# Substitutions in a minibinder for dTTP/UTP pyrophosphatase

The target is dTTP/UTP pyrophosphatase from a Gammaproteobacteria bacterium.

Target sequence: MKTRIVLASASARRRDLMRQAGFDFRISPADIDETPHPGETPCDLVLRLALGKARAVAGKAACSGQDDRRVVVVGADTVVVSPSGDVFGKPTDRDNFLAMFRTLAGRRHRVLTGVAVVAGGRSRTALAEAGVTLRDVPEPEMAAYWATGEPRDKAGGYGLQGLGAIFVRAIEGSPSAVIGLPLDELERLLTEIGVETWRFRGPRRQRRRNGAGSKLES

Starting binder sequence: GYKFVDVMVNVDLEEIKKMSDDEIVQIMLEGFIEKYGKEVISFEELKKFKDSFLLTPSGQLYMAVWVPEN

Computed backbone of the complex, before any changes:
Amino acid sequence: MKTRIVLASASARRRDLMRQAGFDFRISPADIDETPHPGETPCDLVLRLALGKARAVAGKAACSGQDDRRVVVVGADTVVVSPSGDVFGKPTDRDNFLAMFRTLAGRRHRVLTGVAVVAGGRSRTALAEAGVTLRDVPEPEMAAYWATGEPRDKAGGYGLQGLGAIFVRAIEGSPSAVIGLPLDELERLLTEIGVETWRFRGPRRQRRRNGAGSKLES
Amino acid sequence: GYKFVDVMVNVDLEEIKKMSDDEIVQIMLEGFIEKYGKEVISFEELKKFKDSFLLTPSGQLYMAVWVPEN
């Protein structure tokens, strides 16, 4: 059966993970109200937002005719839970970033990522939790990291798949969940909803499929 | 056009296990009516999405959907 996968995220990290996993997909960013409800736990929040994003994009899919061409939408949401239990999203500005990073540096924190897969009237969700320990980071280094721009679009102000890796001392759990899309859980959800995931990963042509220019010969 | 609507309803996790699909759909329909002040989606339309309802670990029942403009 022919499957069209749509990633309901503008995140370059999630796009790169989808490519790394060998998928052929389109990107259709979601635009939903991400405001936490009063009393909403971090686990409930990321599950709700992952599903909400996938649902918003699924309703906009132009291929909703009677043939239902197996459009499958992937949604995700990531938060960082500080050692003190505060929920961190993306930094709003430099001062906010520095305050977040002071809380995380030299300590263990949690990264929670919700993943949702939506196909027609069906959905599956999963929650991934990882523990991340950062090394000590001097204040001038935090400021230098902010100046690169890398922190701006990342929960907790850092990303494992870039320069932020230099701060990470240890990970407990899925590294891809820390990055923003738990590939182990995504594989399971896609399989459960009937996607033949290994059909995307053919021998020779799969390496060129995504057209992302990921074939950097170095 | 179309409008994206959602609802979250607190439920008792042990009670929801005993409910039929129609009872669960009715709870969600009443949630939408309470939030939006009117029937923004019919029972039959909402029932088509029953397999897309999210039940969170803390007992929140959630759904989001596009509906015709009011």
């Amino acid at each position: 059966m022919k499957t069209r996968i749509v990633l309901a995220s503008a995140s370059a990290r999630r796009r790169d993970l989808m490519r790394q996993a060998g998928f052929d997909f389109r990107i259709s960013p979601a635009d939903i109200d991400e405001t936490p409800h009063p009393g909403e736990t971090p686990c409930d929040l990321v599950l709700r937002l992952a599903l909400g994003k996938a649902r918003a994009v699924a309703g906009k899919a132009a291929c909703s005719g009677q043939d239902d061409r197996r459009v499958v939408v992937v949604g995700a949401d990531t938060v960082v839970v500080s050692p003190s239990g505060d929920v961190f999203g993306k930094p709003t500005d430099r001062d906010n970033f520095l305050a977040m990073f002071r809380t995380l540096a030299g300590r263990r924190h949690r990264v929670l990522t919700g993943v949702a897969v939506v196909a027609g009237g069906r959905s599956r969700t999963a929650l991934a939790e990882a523990g991340v320990t950062l090394r000590d980071v001097p204040e001038p280094e935090m400021a230098a990291y902010w100046a690169t721009g890398e922190p701006r679009d990342k929960a907790g102000g850092y990303g494992l798949q870039g320069l932020g890796a230099i701060f990470v001392r240890a990970i407990e759990g899925s590294p891809s969940a820390v990055i923003g899309l738990p590939l182990d859980e995504l594989e399971r959800l896609l399989t459960e909803i009937g996607v033949e995931t290994w059909r995307f990963r053919g021998p020779r042509r799969q390496r060129r499929r995504n057209g992302a220019g990921s074939k950097l010969e170095s | 056009g179309y409008k994206f609507v959602d609802v979250m309803v607190n439920v008792d996790l042990e009670e929801i296990k005993k409910m039929s699909d129609d009872e669960i759909v009715q709870i969600m329909l009443e949630g939408f009516i309470e939030k939006y002040g009117k029937e923004v989606i019919s029972f039959e339309e909402l029932k088509k999405f029953k397999d897309s309802f999210l039940l969170t670990p803390s007992g929140q029942l959630y759904m989001a959907v596009w509906v015709p403009e009011n």

All structures here, and the effects of all substitutions, are computed rather than measured.

## Trial 1: V65F

Before V65F goes on an order sheet, should we expect it to hurt binding? No, it is actually predicted to help, and the variant becomes the running best.

Binder position 65, on the third strand, only grazes target Arg55 as either valine or phenylalanine. Elsewhere, binder Ser52 trades a hydrogen bond to the backbone of target Arg122 for packing against that residue. These contacts do not clearly explain the gain.

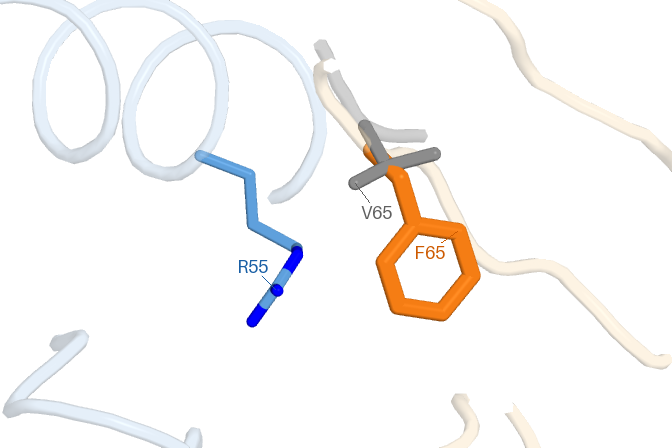
V65F beside target Arg55, with the old side chain in gray, the new one in orange and the target in blue. Each close-up shows one of several predicted models, with close polar atoms joined by dashes; the description keeps to bonds found in a majority of the models.

## Trial 2: I33K, Q60M and M63I

What happens to binding when the binder carries I33K, Q60M and M63I? Predicted binding improves, and all three are carried forward.

Binder position 33, in the second helix, has no lasting target contact before or after. On the third strand, Met60 brushes target Glu40 and Asp44 as glutamine did, while binder Ile63 touches target Arg55 more lightly than methionine did. Binder Phe49 and Ser52 also stop packing against target Gly121 and Arg122, respectively. The contacts leave the improvement unexplained, and no single substitution can take the credit.

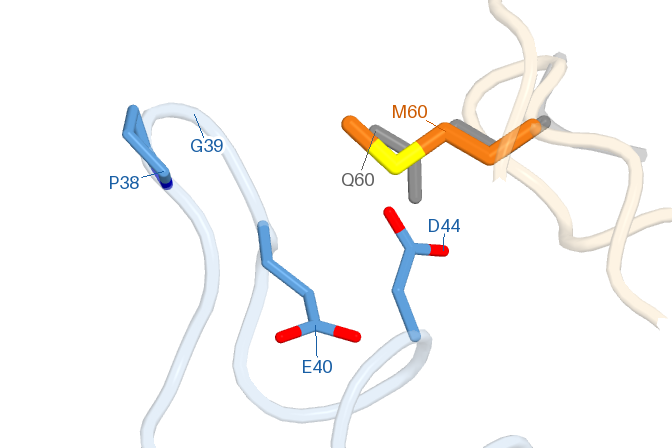
Q60M with target Pro38, Gly39, Glu40 and Asp44.

## Trial 3: F4P

Can you tell whether F4P improves or worsens binding? It greatly worsens predicted binding, so the running best keeps Phe4.

This ring on the binder's first strand rests against target Ile32, Arg55 and Ala56, whereas proline makes no consistent contact. The likely cost is lost nonpolar packing. Proline also lacks the backbone NH that strands use to pair, which may add to the damage.

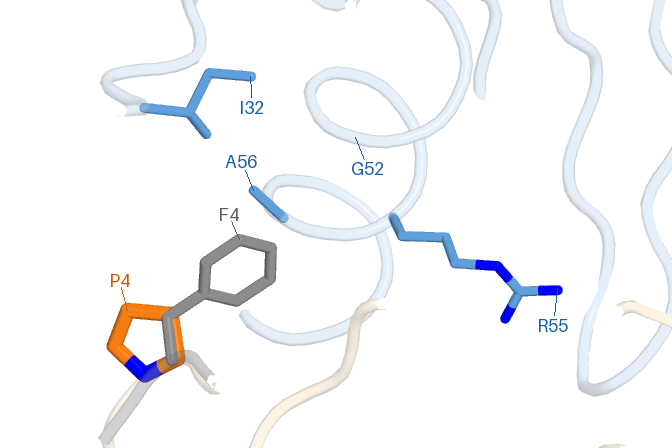
F4P with target Ile32, Gly52, Arg55 and Ala56.

## Trial 4: D51R

Tighter or looser binding after D51R? Much looser, by prediction, and the substitution is dropped.

Asp51, in the binder's third helix, lies against target Arg122 and shares a backbone-to-backbone hydrogen bond with target Ser123. With arginine there, the binder cannot be reliably placed on the target. A plausible reason is that a negative charge beside Arg122 turns positive, replacing attraction with repulsion.

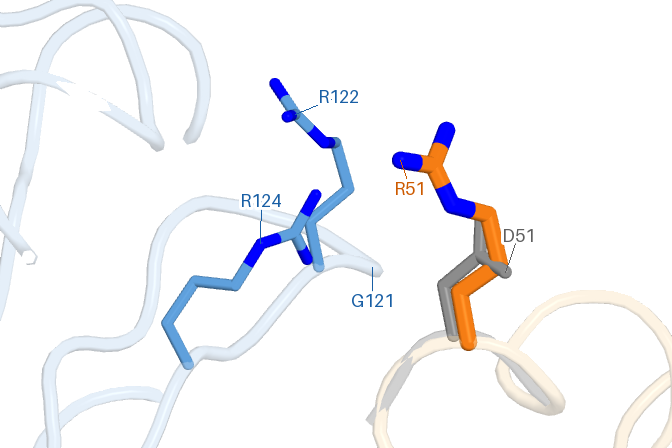
D51R, laid onto the earlier design's pose, with target Gly121, Arg122 and Arg124.

## Trial 5: M8A and F49H

True or false: with M8A and F49H, the binder no longer binds as well as the running best? False; it is predicted to bind better, and both substitutions are kept.

On the binder's first strand, Met8 packs against target His37 and Arg48, which alanine hardly reaches. In the binder's third helix, Phe49 leans on target Arg55, and histidine turns that contact into a hydrogen bond. Binder Met60 gains packing with target Arg48, while binder Pro57 loses it with target Leu47. Neutral histidine can accept a hydrogen bond from arginine, which may help, but neither substitution is tested alone.

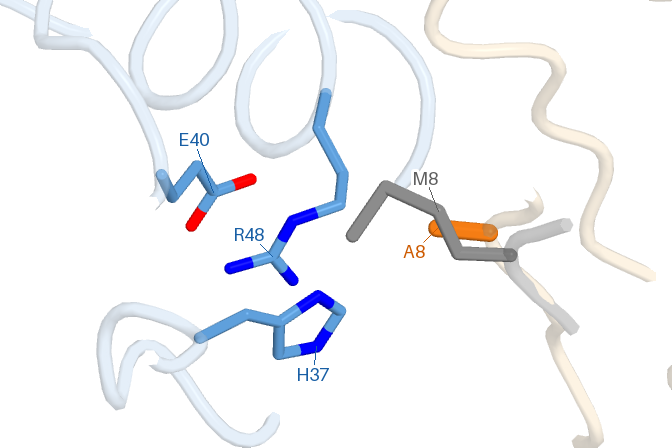
M8A with target His37, Glu40 and Arg48.

## Trial 6: A8G, M60E and Y62W

Before ordering A8G, M60E and Y62W, should we expect them to hurt binding? Yes, predicted binding suffers, and the running best stands.

Binder Gly8 loses alanine's faint contacts. Binder Glu60 gives up methionine's packing against target Asp44 and Arg48; it hydrogen-bonds to target His37 but sits near the like charges of Glu40 and Asp44. On the third strand, binder Trp62 covers target Arg48, Leu51 and Gly52 just as tyrosine does. Binder Leu54, Pro57 and Ser58 even gain contacts. Repulsion at Glu60 may outweigh those gains, though the three effects cannot be separated.

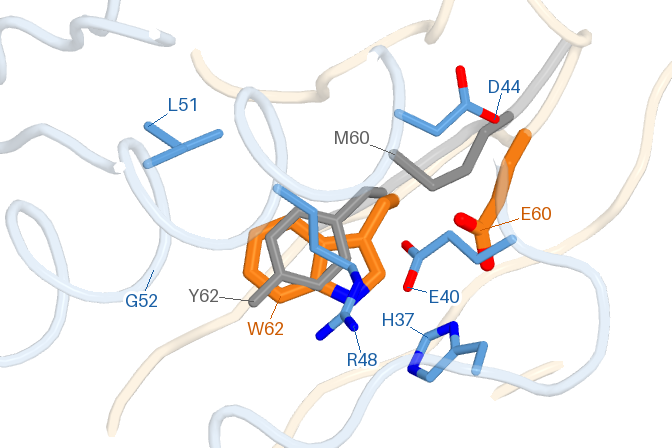
Y62W and M60E with target His37, Glu40, Asp44, Arg48, Leu51 and Gly52.

## Trial 7: S52L

What happens to binding when the binder carries S52L? It is expected to deteriorate sharply, so Ser52 stays.

From the binder's third helix, this serine hydrogen-bonds to target Arg55 and Ser123 and to the backbones of Gly121 and Ser123. Leucine has no hydroxyl and engages only Arg55, through packing and a backbone hydrogen bond. Binder Phe4 and Trp66 gain some packing, while Leu54 and Ile63 lose some. The site appears to need a small polar side chain.

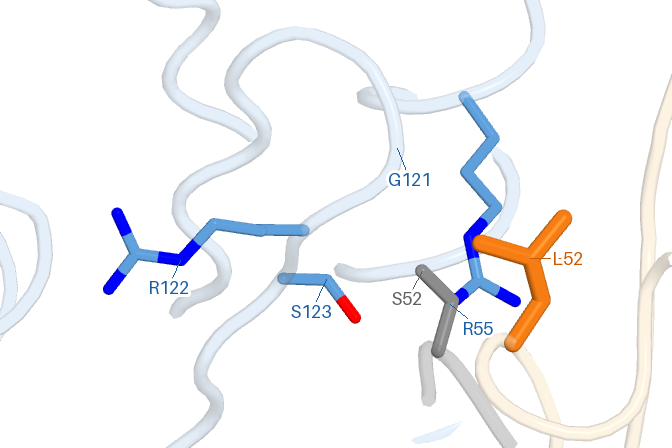
S52L with target Arg55, Gly121, Arg122 and Ser123.

## Trial 8: S52I, A64R and W66Q

Do S52I, A64R and W66Q improve or worsen binding? They worsen it severely in the prediction, and none is kept.

In the running best, Ser52 holds its polar network, and two third-strand residues add to the interface. Binder Ala64 makes a backbone hydrogen bond to target Arg55, and binder Trp66 bonds to the backbone of target Ala56 while lying against Gly59 and Lys60. The variant has no trustworthy bound structure. Losing the serine hydroxyl may contribute, as with S52L, but any of the three could be responsible.

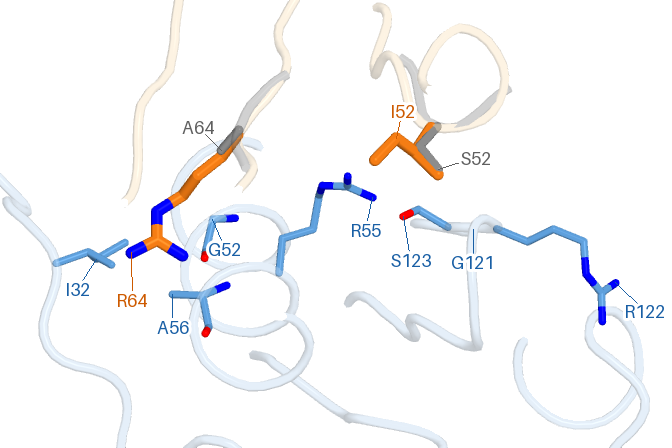
S52I and A64R, laid onto the earlier design's pose, with target residues including Ile32, Arg55 and Ser123.

## Trial 9: L54V

Tighter or looser after L54V? Modelled binding is far looser, and Leu54 is retained.

From the binder's second strand, leucine reaches target Leu47, Leu51 and Thr125. Valine, a carbon shorter, keeps only Leu51. Since valine is also nonpolar and generally suits strands, reach is probably what matters in this hydrophobic patch.

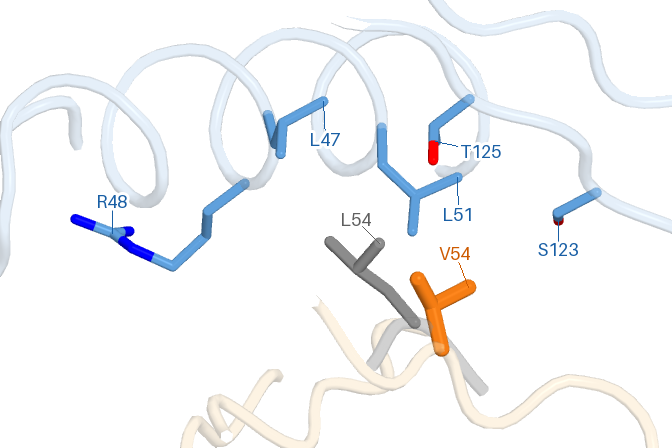
L54V with target Leu47, Arg48, Leu51, Ser123 and Thr125.

## Trial 10: L54R and Y62L

True or false: with L54R and Y62L, the binder falls behind the running best? True, it is predicted to bind far less well, and both are discarded.

Binder Leu54 and Tyr62 both pack against target Leu51, with the tyrosine also covering Arg48 and Gly52. The variant finds no dependable position on the target. A charge in the hydrophobic patch and the loss of a broad ring are both plausible causes.

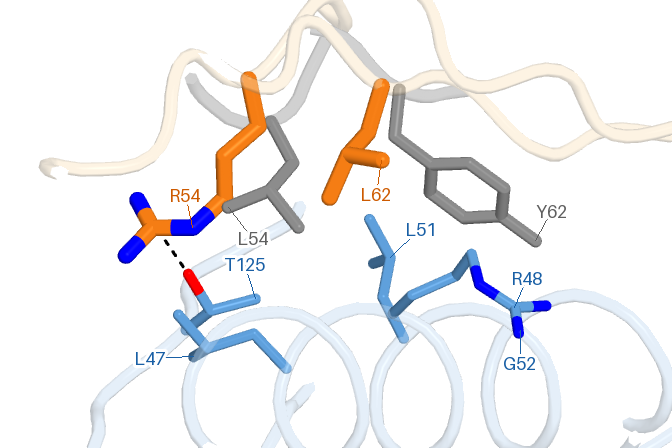
L54R and Y62L with target Leu47, Arg48, Leu51, Gly52 and Thr125.

## Trial 11: D6P and M60L

Before D6P and M60L go on the order sheet, do they look likely to hurt binding? Yes, computed binding suffers, so neither is adopted.

Binder position 6 has no persistent target contact as aspartate or proline, although proline could disturb the first strand. Binder Leu60 only skims target His37, Glu40 and Arg48, where methionine packs against Asp44 and Arg48. Shorter reach, a distorted strand or both might explain the decline.

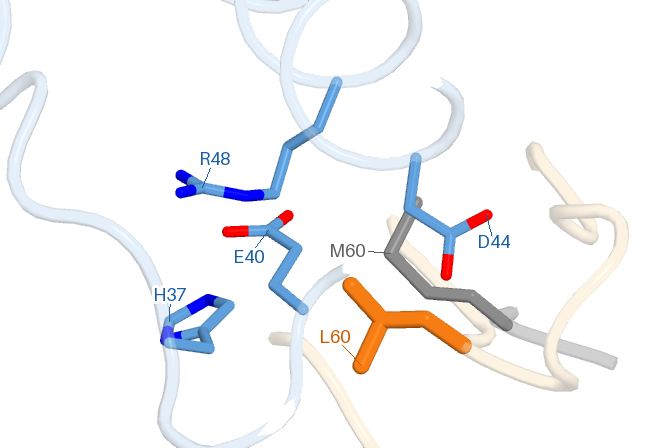
M60L with target His37, Glu40, Asp44 and Arg48.

## Trial 12: S58I, I63F and W66Y

What becomes of binding with S58I, I63F and W66Y? It is predicted to deteriorate greatly, leaving the running best unchanged.

Before the change, Ser58 in a binder loop hydrogen-bonds to target Asp44, binder Ile63 rests on target Arg55, and binder Trp66 engages target Ala56, Gly59 and Lys60. Afterward, the complex is too uncertain to read. Isoleucine cannot replace a hydroxyl, phenylalanine adds bulk and tyrosine lacks the indole NH, but which of these matters is unresolved.

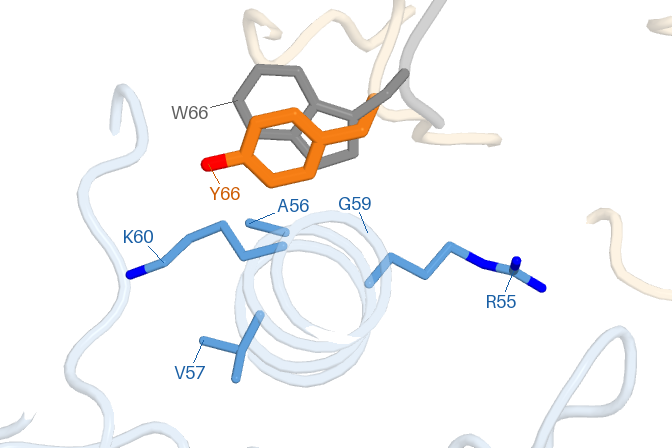
W66Y with target Arg55, Ala56, Val57, Gly59 and Lys60.

## Trial 13: A64L

Can you tell whether A64L improves or worsens binding? It worsens predicted binding, and Ala64 remains.

Binder Leu64 keeps the backbone hydrogen bond to target Arg55 and adds packing against Arg48 and Gly52. Binder Asp6 also gains a hydrogen bond to target His37 and a salt bridge with Arg48. However, binder Ser52 loses its bond to target Gly121, and binder Met60 and Tyr62 lose packing with target Arg48 and Leu51, respectively. The larger side chain seems to win contacts at the expense of its neighbors' fit.

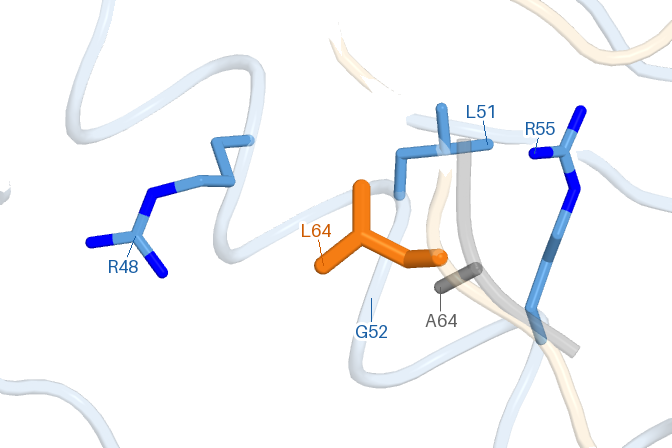
A64L with target Arg48, Leu51, Gly52 and Arg55.

## Trial 14: T56Y

Tighter or looser binding after T56Y? Far looser is the prediction, so the running best keeps Thr56.

On the binder's second strand, threonine hydrogen-bonds to target Asp44 and packs against both Asp44 and Leu47. With tyrosine, no convincing bound arrangement emerges. Tyrosine also has a hydroxyl, but carries it at the end of a large ring that probably does not fit here.

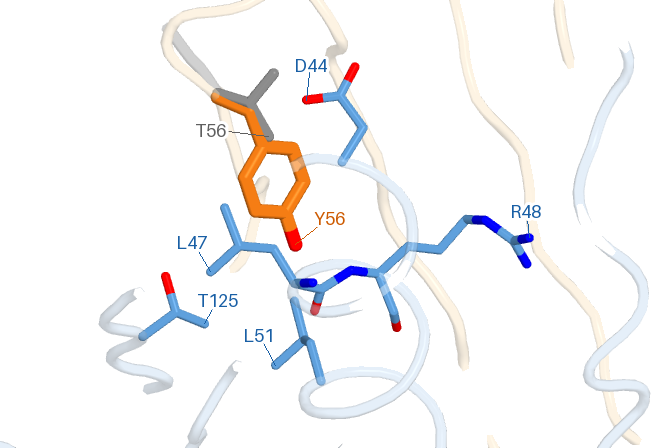
T56Y, laid onto the earlier design's pose, with target Asp44, Leu47, Arg48, Leu51 and Thr125.

## Trial 15: F4H, Y62H and F65L

True or false: with F4H, Y62H and F65L, the binder no longer matches the running best? True, its expected binding is much weaker, and all three are set aside.

Binder Phe4 covers target Ile32, Arg55 and Ala56, and binder Tyr62 covers target Arg48, Leu51 and Gly52, while binder Phe65 scarcely meets the target. The variant's placement is unreliable. Smaller, more polar histidines may serve those surfaces poorly, though no substitution is isolated.

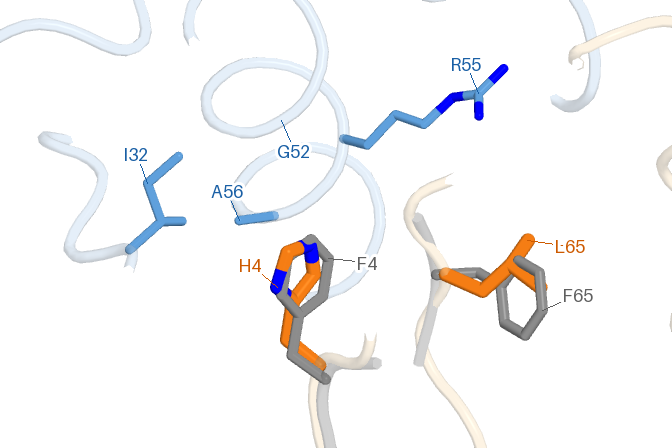
F4H and F65L with target Ile32, Gly52, Arg55 and Ala56.

## Trial 16: A64R

Before ordering A64R on its own, should we expect it to hurt binding? Yes, predicted binding suffers badly, and it is not kept.

Binder Ala64 sits close enough to bond to target Arg55 through its backbone. With arginine, the complex cannot be modelled with confidence, so this substitution alone is enough to produce a loss like that in trial 8. Crowding would fit both A64L and A64R, and a positive charge near Arg55 may explain why arginine fares worse.

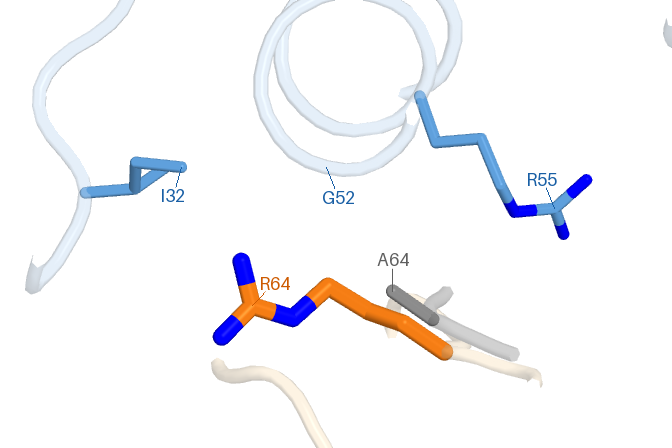
A64R with target Ile32, Gly52 and Arg55.

## Trial 17: L54S, I63V and A64G

What happens to binding when the binder carries L54S, I63V and A64G? Modelled binding deteriorates steeply, and the running best holds.

Binder Ser54 still touches target Leu51 and adds hydrogen bonds to Arg55 and Ser123, but loses Leu47 and Thr125. Binder Val63 loses its packing against target Arg55, and binder Gly64 its backbone bond to that residue. The whole binder shifts, gaining some contacts while its Thr56 parts from target Asp44 and its Ser52 from target Gly121. The smaller side chains may together leave too little packing to hold the original position.

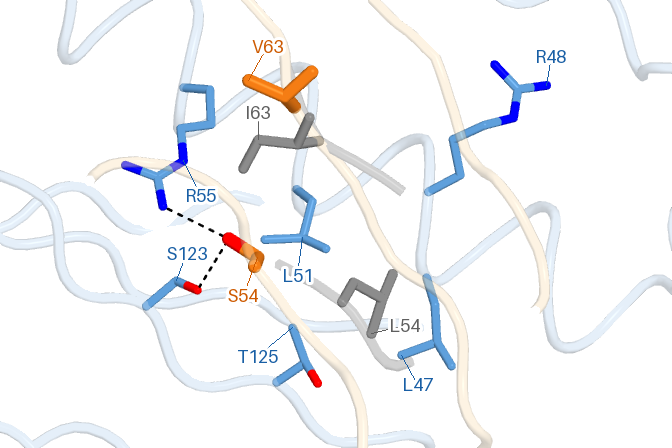
L54S and I63V with target Leu47, Arg48, Leu51, Arg55, Ser123 and Thr125.

## The overall best design

The best design comes from trial 5 and carries M8A, I33K, F49H, Q60M, M63I and V65F. It is predicted to bind far better than the starting binder, with a confidently modelled interface.

Final binder sequence: GYKFVDVAVNVDLEEIKKMSDDEIVQIMLEGFKEKYGKEVISFEELKKHKDSFLLTPSGMLYIAFWVPEN

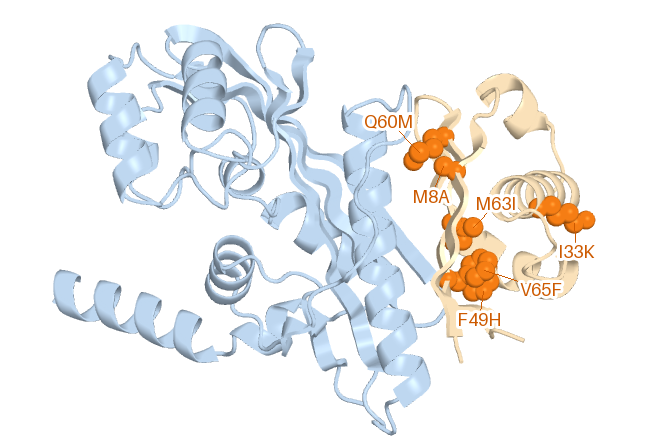
The whole final complex, with the target in pale blue, the binder in pale orange and side chains that differ from the start as orange spheres.

## What this target wants from a binder

The predictions favor nonpolar side chains laid along the target helix that runs through Asp44 to Lys60. The clearest cases are binder Phe4, whose ring covers target Ile32, Arg55 and Ala56, and binder Leu54, long enough to reach target Leu47, Leu51 and Thr125. Binder Met60, Ile63 and the aromatic Tyr62 and Trp66 extend this surface, although they are only ever changed alongside other positions. Phenylalanine is favored over valine at binder position 65 for no evident reason in the contacts.

They also favor small residues where the chains come close: binder Ser52 bonding to target Arg55, Gly121 and Ser123, binder Thr56 bonding to target Asp44, and binder Ala64 offering its backbone to target Arg55. Acidic binder Asp51 appears to suit target Arg122. Binder His49 and Ser58 add hydrogen bonds to target Arg55 and Asp44, respectively, though their individual worth is untested.

The predictions disfavor arginine at binder positions 51 and 64, bulk at 52, 56 and 64, a shorter side chain at 54, proline at 4 and, less certainly, negative charge at 60. New contacts alone are a poor guide, since several variants gain them and are still predicted to bind less well.